Single side-chain changes in a minibinder against a bacterial pirin domain protein

The target was a bacterial protein containing a pirin N-terminal domain. Its site consisted largely of β-strands bearing aliphatic and aromatic side chains, bordered by loops and polar residues. All structures were modelled, and every effect on binding described here was computed rather than measured.

Target sequence: MEIKLYPPNKQGTGQFDNGKITEQKPIGFPGEGSEVMRVGPLFYWAWAKADKVGYIPKHPHQGFEIITYVVSGKAEHGDSLGTKSVVGPGGIQVMQTGSGVWHEEGFVGPNMEGFQI

Starting binder sequence: MKTLAEIVAEALERQLNGGTPKPRVRHFRASEKANPNLVELLARTKDGEHFVLQFKNGYLIIKKL

Folding the sequences together gives this model.
């Protein structure tokens, strides 16, 4: 068994909505600061926080799955399939984007904390 | 009830098998209590390599089995 350890300073960072949503990225895209960019089919893993309300405008995805896991606070979601949902603590949303989906997101505090994978 | 690791592993398996063309959104509750200081994922490569990935107290730990 091989074990590799990556401290926070070897992980990427991100933000949305002028810093109202902040992210540490254990697995990130090239250029984001993560030393790990892929493990098999897994190519993204972000730890997200919002103290109040952060908003990510409508944007498209296709050809992969996005999993949102909420630890505290709420993740709000709307998409082009007609889904309108709220994920609370312990909740998981699996978005299979397939041929294409647009979605918008709200990260709603206080103390919103979760993961996108 | 499934763990987060099991739900993610199923999604990764779908991706290894070419994904699915039809968009779909599903909701689950994790069987374990949410803890941002220990999140575990399981991943497999096409070559049959198996990995345990942990986000533990802000650190990423990758274990190749």
């Amino acid at each position: 068994m091989e074990i590799k350890l990556y401290p926070p300073n070897k992980q990427g960072t991100g933000q949305f909505d002028n810093g109202k949503i902040t992210e540490q990225k254990p697995i990130g895209f090239p250029g984001e600061g993560s030393e790990v960019m892929r493990v098999g089919p897994l190519f993204y893993w972000a730890w997200a926080k919002a103290d109040k309300v952060g908003y990510i405008p409508k944007h498209p995805h296709q050809g992969f799955e996005i999993i949102t896991y909420v630890v505290s606070g709420k993740a709000e979601h709307g998409d082009s399939l007609g889904t309108k949902s709220v994920v609370g603590p312990g909740g998981i949303q699996v978005m299979q984007t397939g041929s294409g989906v647009w979605h918008e997101e709200g990260f709603v505090g206080p103390n919103m904390e979760g993961f996108q994978i | 009830m499934k763990t987060l690791a099991e739900i993610v592993a199923e999604a990764l398996e779908r991706q290894l098998n070419g994904g699915t063309p039809k968009p779909r959104v599903r909701h689950f509750r994790a069987s374990e209590k949410a803890n941002p200081n220990l999140v575990e994922l399981l991943a497999r490569t096409k070559d049959g390599e198996h990995f345990v990935l942990q986000f533990k107290n802000g650190y990423l730990i990758i274990k190749k089995l």

The 65-residue binder had one helix and four strands. In the model, its first strand paired with the target's strand at I92–Q96 and its fourth with the target's E2–Y6, while the helix and middle strands covered hydrophobic surface. Each trial made one change to the template, the best design up to that point, which was initially the starting binder.

In trial 1, the binder carrying K33Y, in the loop after the first strand, was predicted to be impaired in binding relative to the template. Lysine and tyrosine alike only grazed the target's Y69, so the ring found no real partner, but the contacts did not explain the decline.

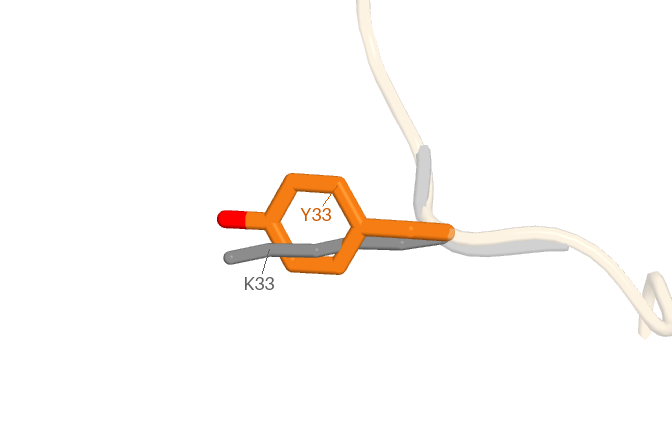
K33Y, with the old side chain gray and the new one orange; target residues, blue in these close-ups, are too distant to appear here. Only one of the repeated predictions is pictured each time, with dashes for its possible hydrogen bonds; the text goes by what most predictions agree on, which may be fewer bonds.

In trial 2, L41A in the second strand probably gave a weaker binder than the template, according to the prediction. Leucine had rested against the target's W45 and I117, whereas alanine reached only W45. The binder's L4 also lost the target's I117, and its L60 lost W45, suggesting that the shorter side chain loosened a shared hydrophobic cluster.

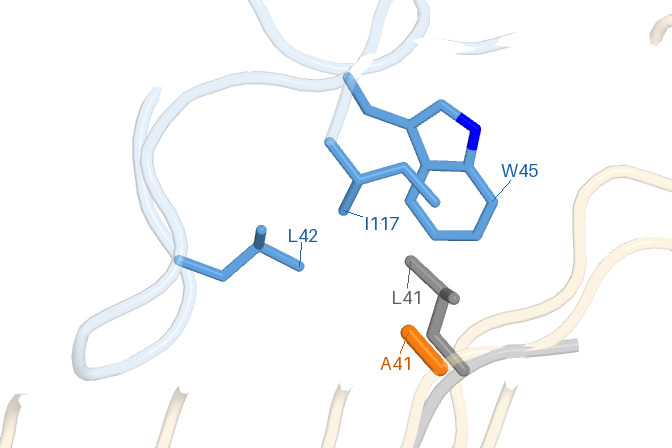
L41A with the target's L42, W45 and I117.

In trial 3, the binder with the loop change A34H was expected to bind less avidly than the template. Alanine had sat against the target's V71, but histidine held no consistent contact, and the binder's P36 came away from the target's E113. The larger, more polar ring may not have fitted where a methyl group had.

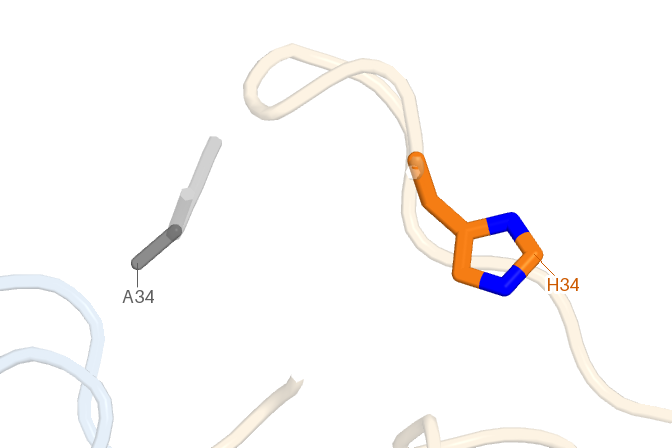
A34H, with the old binder superimposed on the new pose and no target residue near enough to show.

In trial 4, the affinity of the second-strand variant L41F was estimated to be lower than the template's. Phenylalanine kept the target's W45 and I117 and added L42, but the binder's L4 again lost I117. With both a smaller and a larger residue faring worse, leucine appeared to fit this space best of the three.

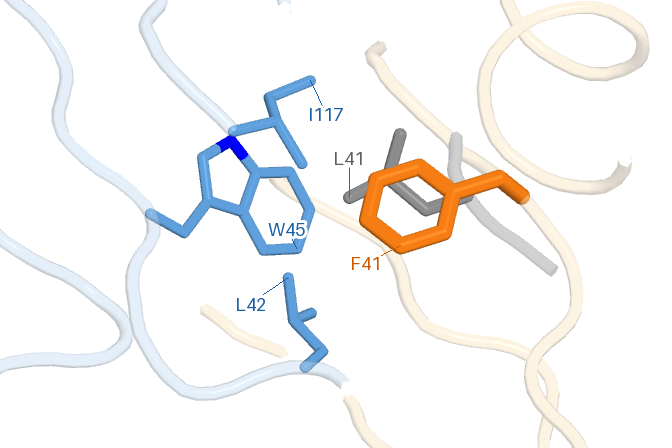
L41F with the target's L42, W45 and I117.

In trial 5, with L4F in the helix, predicted binding went up. Phenylalanine retained leucine's contacts with the target's Y69, I92 and I117 and extended to I67. The nearby binder loop also settled against the target's Y69, with A30 and A34 touching it and E32 forming a hydrogen bond, although A30 left I92. The ring probably filled this hydrophobic patch more completely. The variant became the template.

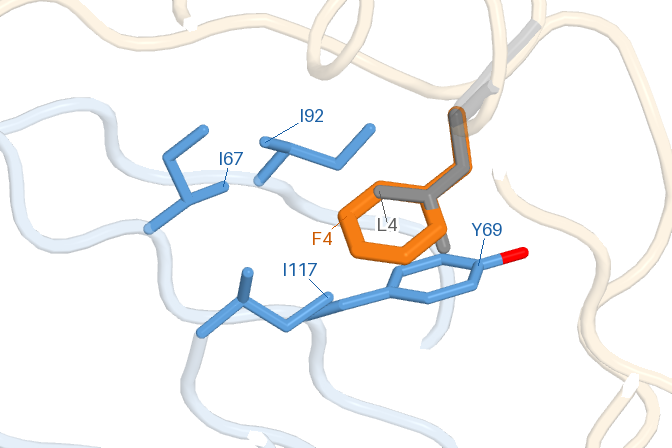
L4F with the target's I67, Y69, I92 and I117.

In trial 6, I61R in the fourth strand made for a worse binder in the calculation. Arginine still lay against the target's L5, but the binder's L41 lost the target's I117 and its L65 lost M1, while its A30 regained I92. A flexible, charged side chain was plausibly a poorer partner for leucine than isoleucine had been.

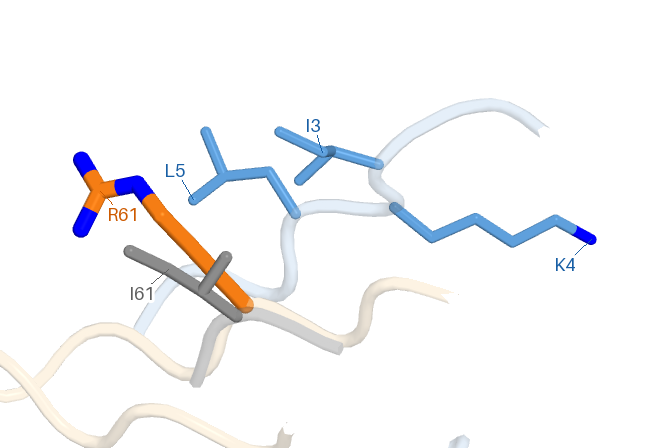
I61R with the target's I3, K4 and L5.

In trial 7, the binder carrying L60R, also in the fourth strand, was predicted to be greatly impaired. Leucine had lain among the target's Y6, P26, V36 and W45, with its backbone hydrogen-bonded to Y6. Arginine kept most of this, reached Q11 and bonded to the backbone of P26, but lost W45. Farther away, the binder's P21 lost a hydrogen bond to the target's S99. The new polar contacts apparently could not compensate for a charge in a hydrophobic pocket.

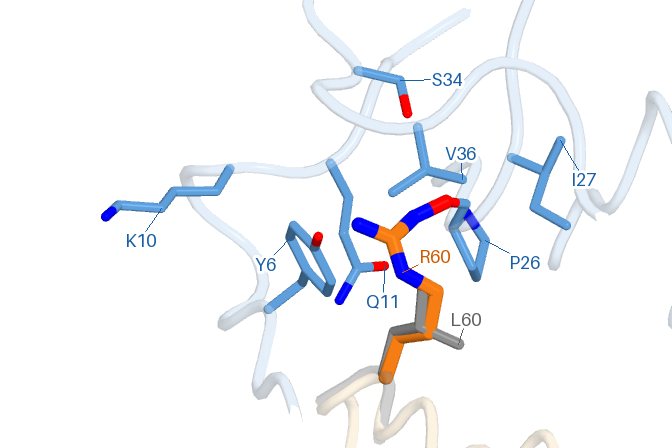
L60R with nearby target residues, including Y6, Q11, P26 and V36.

In trial 8, L16P near the end of the helix was computed to give a much weaker binder than the template. Leucine had covered the target's P41, whereas proline made no lasting contact. The binder's Q15 lost the target's P41 and G63, and its T20 lost a hydrogen bond to Q96, although a few contacts formed elsewhere. Proline lacks the amide hydrogen that a helix needs and probably distorted this segment.

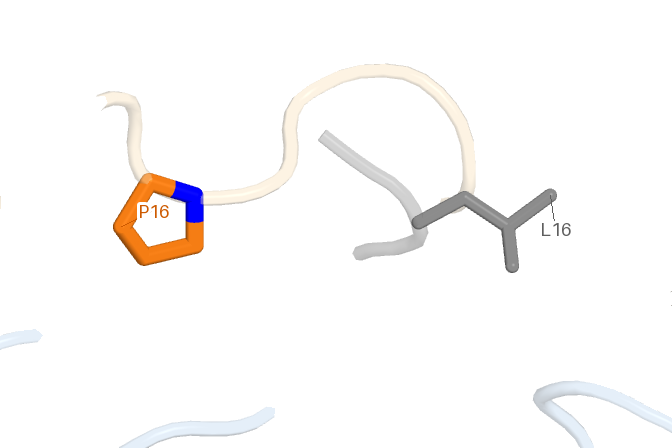
L16P, with the old binder superimposed on the new pose and no target residue near enough to show.

In trial 9, the binder with F28W in the first strand was expected to bind less avidly than the template. The backbone pairing with the target's I92 survived and the binder's A30 regained contact with I92, but tryptophan lost phenylalanine's contact with the target's V94. The indole may have been too bulky to sit in the same place.

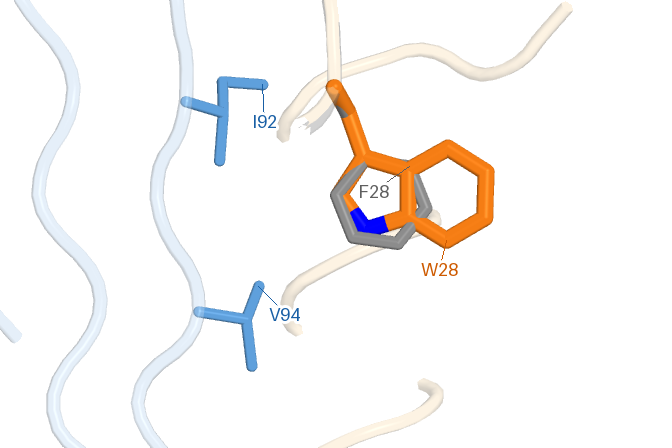
F28W with the target's I92 and V94.

In trial 10, the affinity of K64A, at the end of the fourth strand, was estimated to be below the template's. Alanine preserved the backbone pairing with the target's E2 but lost the side-chain contact, and the binder's T45 and L53 left the target's G40 and L42, respectively. Lysine's length, and perhaps its charge beside a glutamate, seemed to contribute.

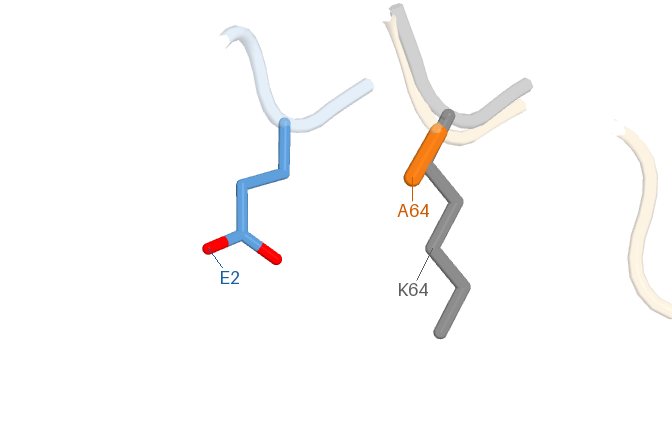
K64A with the target's E2.

In trial 11, with I61T in the fourth strand, predicted binding went down. Threonine still touched the target's L5, but the binder's F4, L41 and T45 lost the target's I67, I117 and G40, respectively. Because threonine kept isoleucine's β-branching, this result and I61R together suggested that the position needed nonpolar bulk.

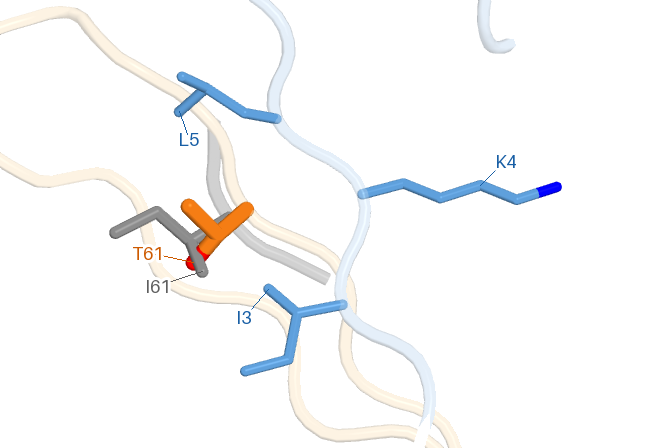
I61T with the target's I3, K4 and L5.

In trial 12, L60I in the fourth strand made for a far worse binder in the prediction. Isoleucine touched only the target's L5, giving up the whole pocket of Y6, P26, V36 and W45 as well as the backbone pairing with Y6. Distant contacts also shifted, and the binder's P21 again lost a hydrogen bond to the target's S99. Taken with L60R, this implied that the pocket required leucine's shape as well as its hydrophobicity.

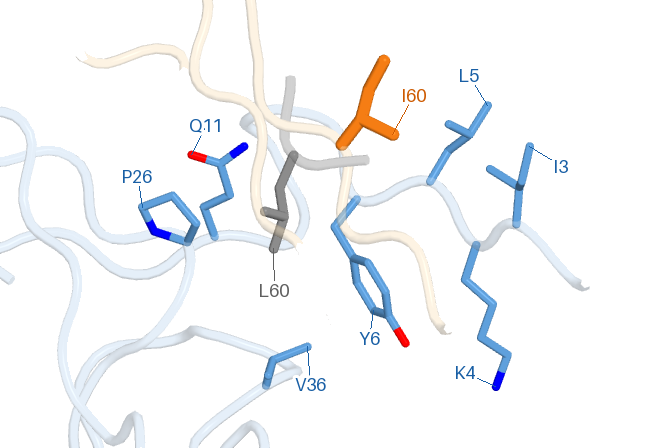
L60I with nearby target residues, including L5, Y6, P26 and V36.

In trial 13, the binder carrying L53F in the third strand was predicted to be impaired relative to the template. Phenylalanine kept the target's V39, L42 and W45 and added I27, but the binder's L60 lost the target's V36 and its V25 lost T83. The ring may have gained its extra reach by displacing other parts of the interface.

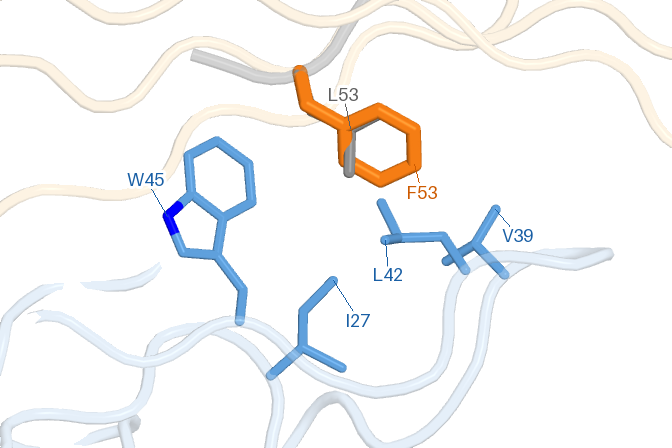
L53F with the target's I27, V39, L42 and W45.

In trial 14, Q15A in the helix was computed to give a much weaker binder than the template. Glutamine had lain against the target's P41 and hydrogen-bonded to the backbone of G63. Alanine only brushed P41 and could not make that bond, which probably removed an anchor for this end of the helix.

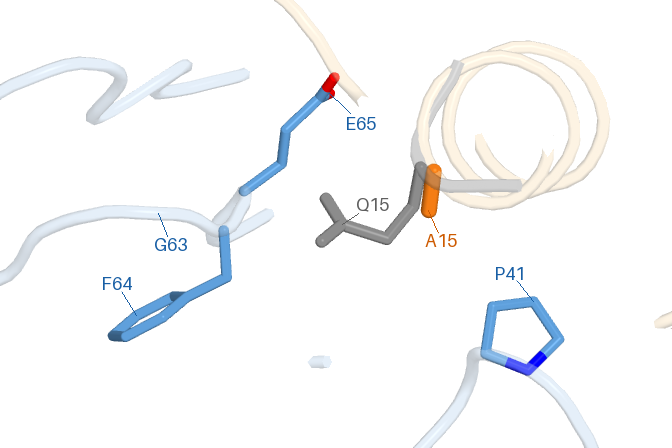
Q15A with the target's P41, G63, F64 and E65.

In trial 15, the binder with V8S in the helix was expected to bind more avidly than the template. Valine had pressed against the target's I67 and I117, which serine hardly reached, while the binder's A11 came into contact with I67. The smaller side chain may have let the helix settle closer, although the contacts left this uncertain. The variant, which retained L4F, became the template.

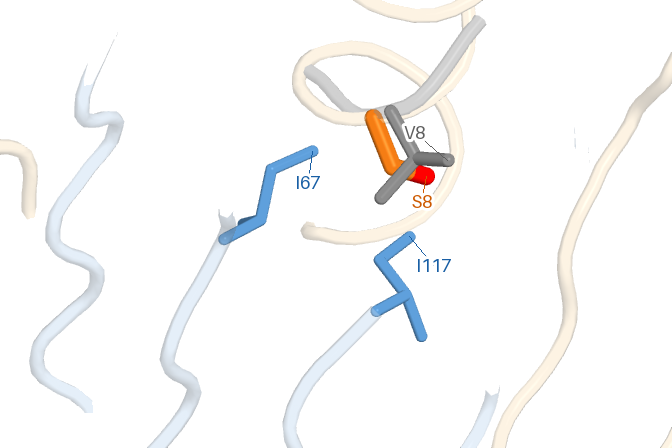
V8S with the target's I67 and I117.

In trial 16, the affinity of K22E, in the loop after the helix, was estimated to be far lower than the template's. Lysine had only skimmed the target's Q96, and glutamate did likewise with Q96 and G98. The binder's Q15 lost its hydrogen bond to the target's G63 and its L53 lost L42, while its A11 gained E65. The charge reversal may have disturbed the helix end, but the residue's own contacts did not explain so large an effect.

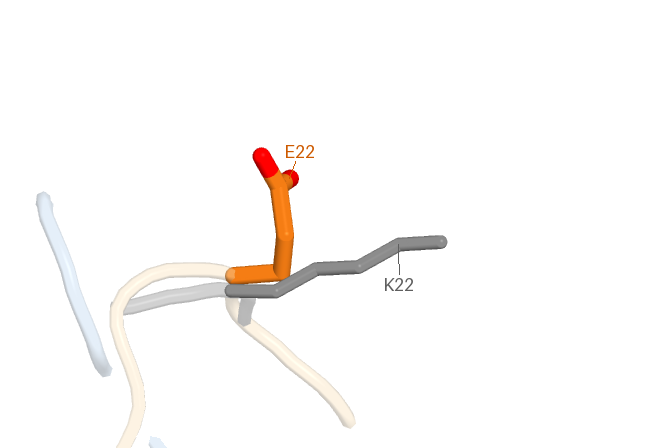
K22E, with no target residue near enough to show.

The best design overall carried L4F and V8S. It was predicted to bind far better than the starting binder, with a confidently modelled interface.

Final binder sequence: MKTFAEISAEALERQLNGGTPKPRVRHFRASEKANPNLVELLARTKDGEHFVLQFKNGYLIIKKL

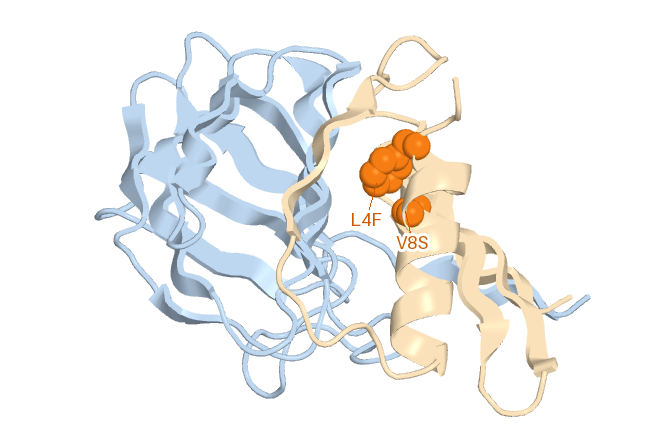
The final complex, with the target pale blue, the binder pale orange and the changed side chains at positions 4 and 8 as orange spheres.

The predictions favored a binder that paired its backbone with both target strands and filled the hydrophobic surface with closely fitted side chains. In the helix, they favored phenylalanine at binder position 4 against the target's I67, Y69 and I92, a small serine at 8 alongside it, and glutamine at 15 and leucine at 16 by the target's G63 and P41. In the binder's strands, they favored leucine at 41 and 53 near the target's W45, and especially at 60 in the pocket beside Y6. Phenylalanine at 28 suited the target's V94, isoleucine at 61 its L5, and lysine at 64 its E2. The binder's loops did better with alanine at 34 and lysine at 22 and 33. The changes to avoid were larger rings at binder positions 28, 34, 41 and 53, truncation at 15, 41 or 64, polar residues at 60 or 61, β-branching at 60, proline at 16 and negative charge at 22.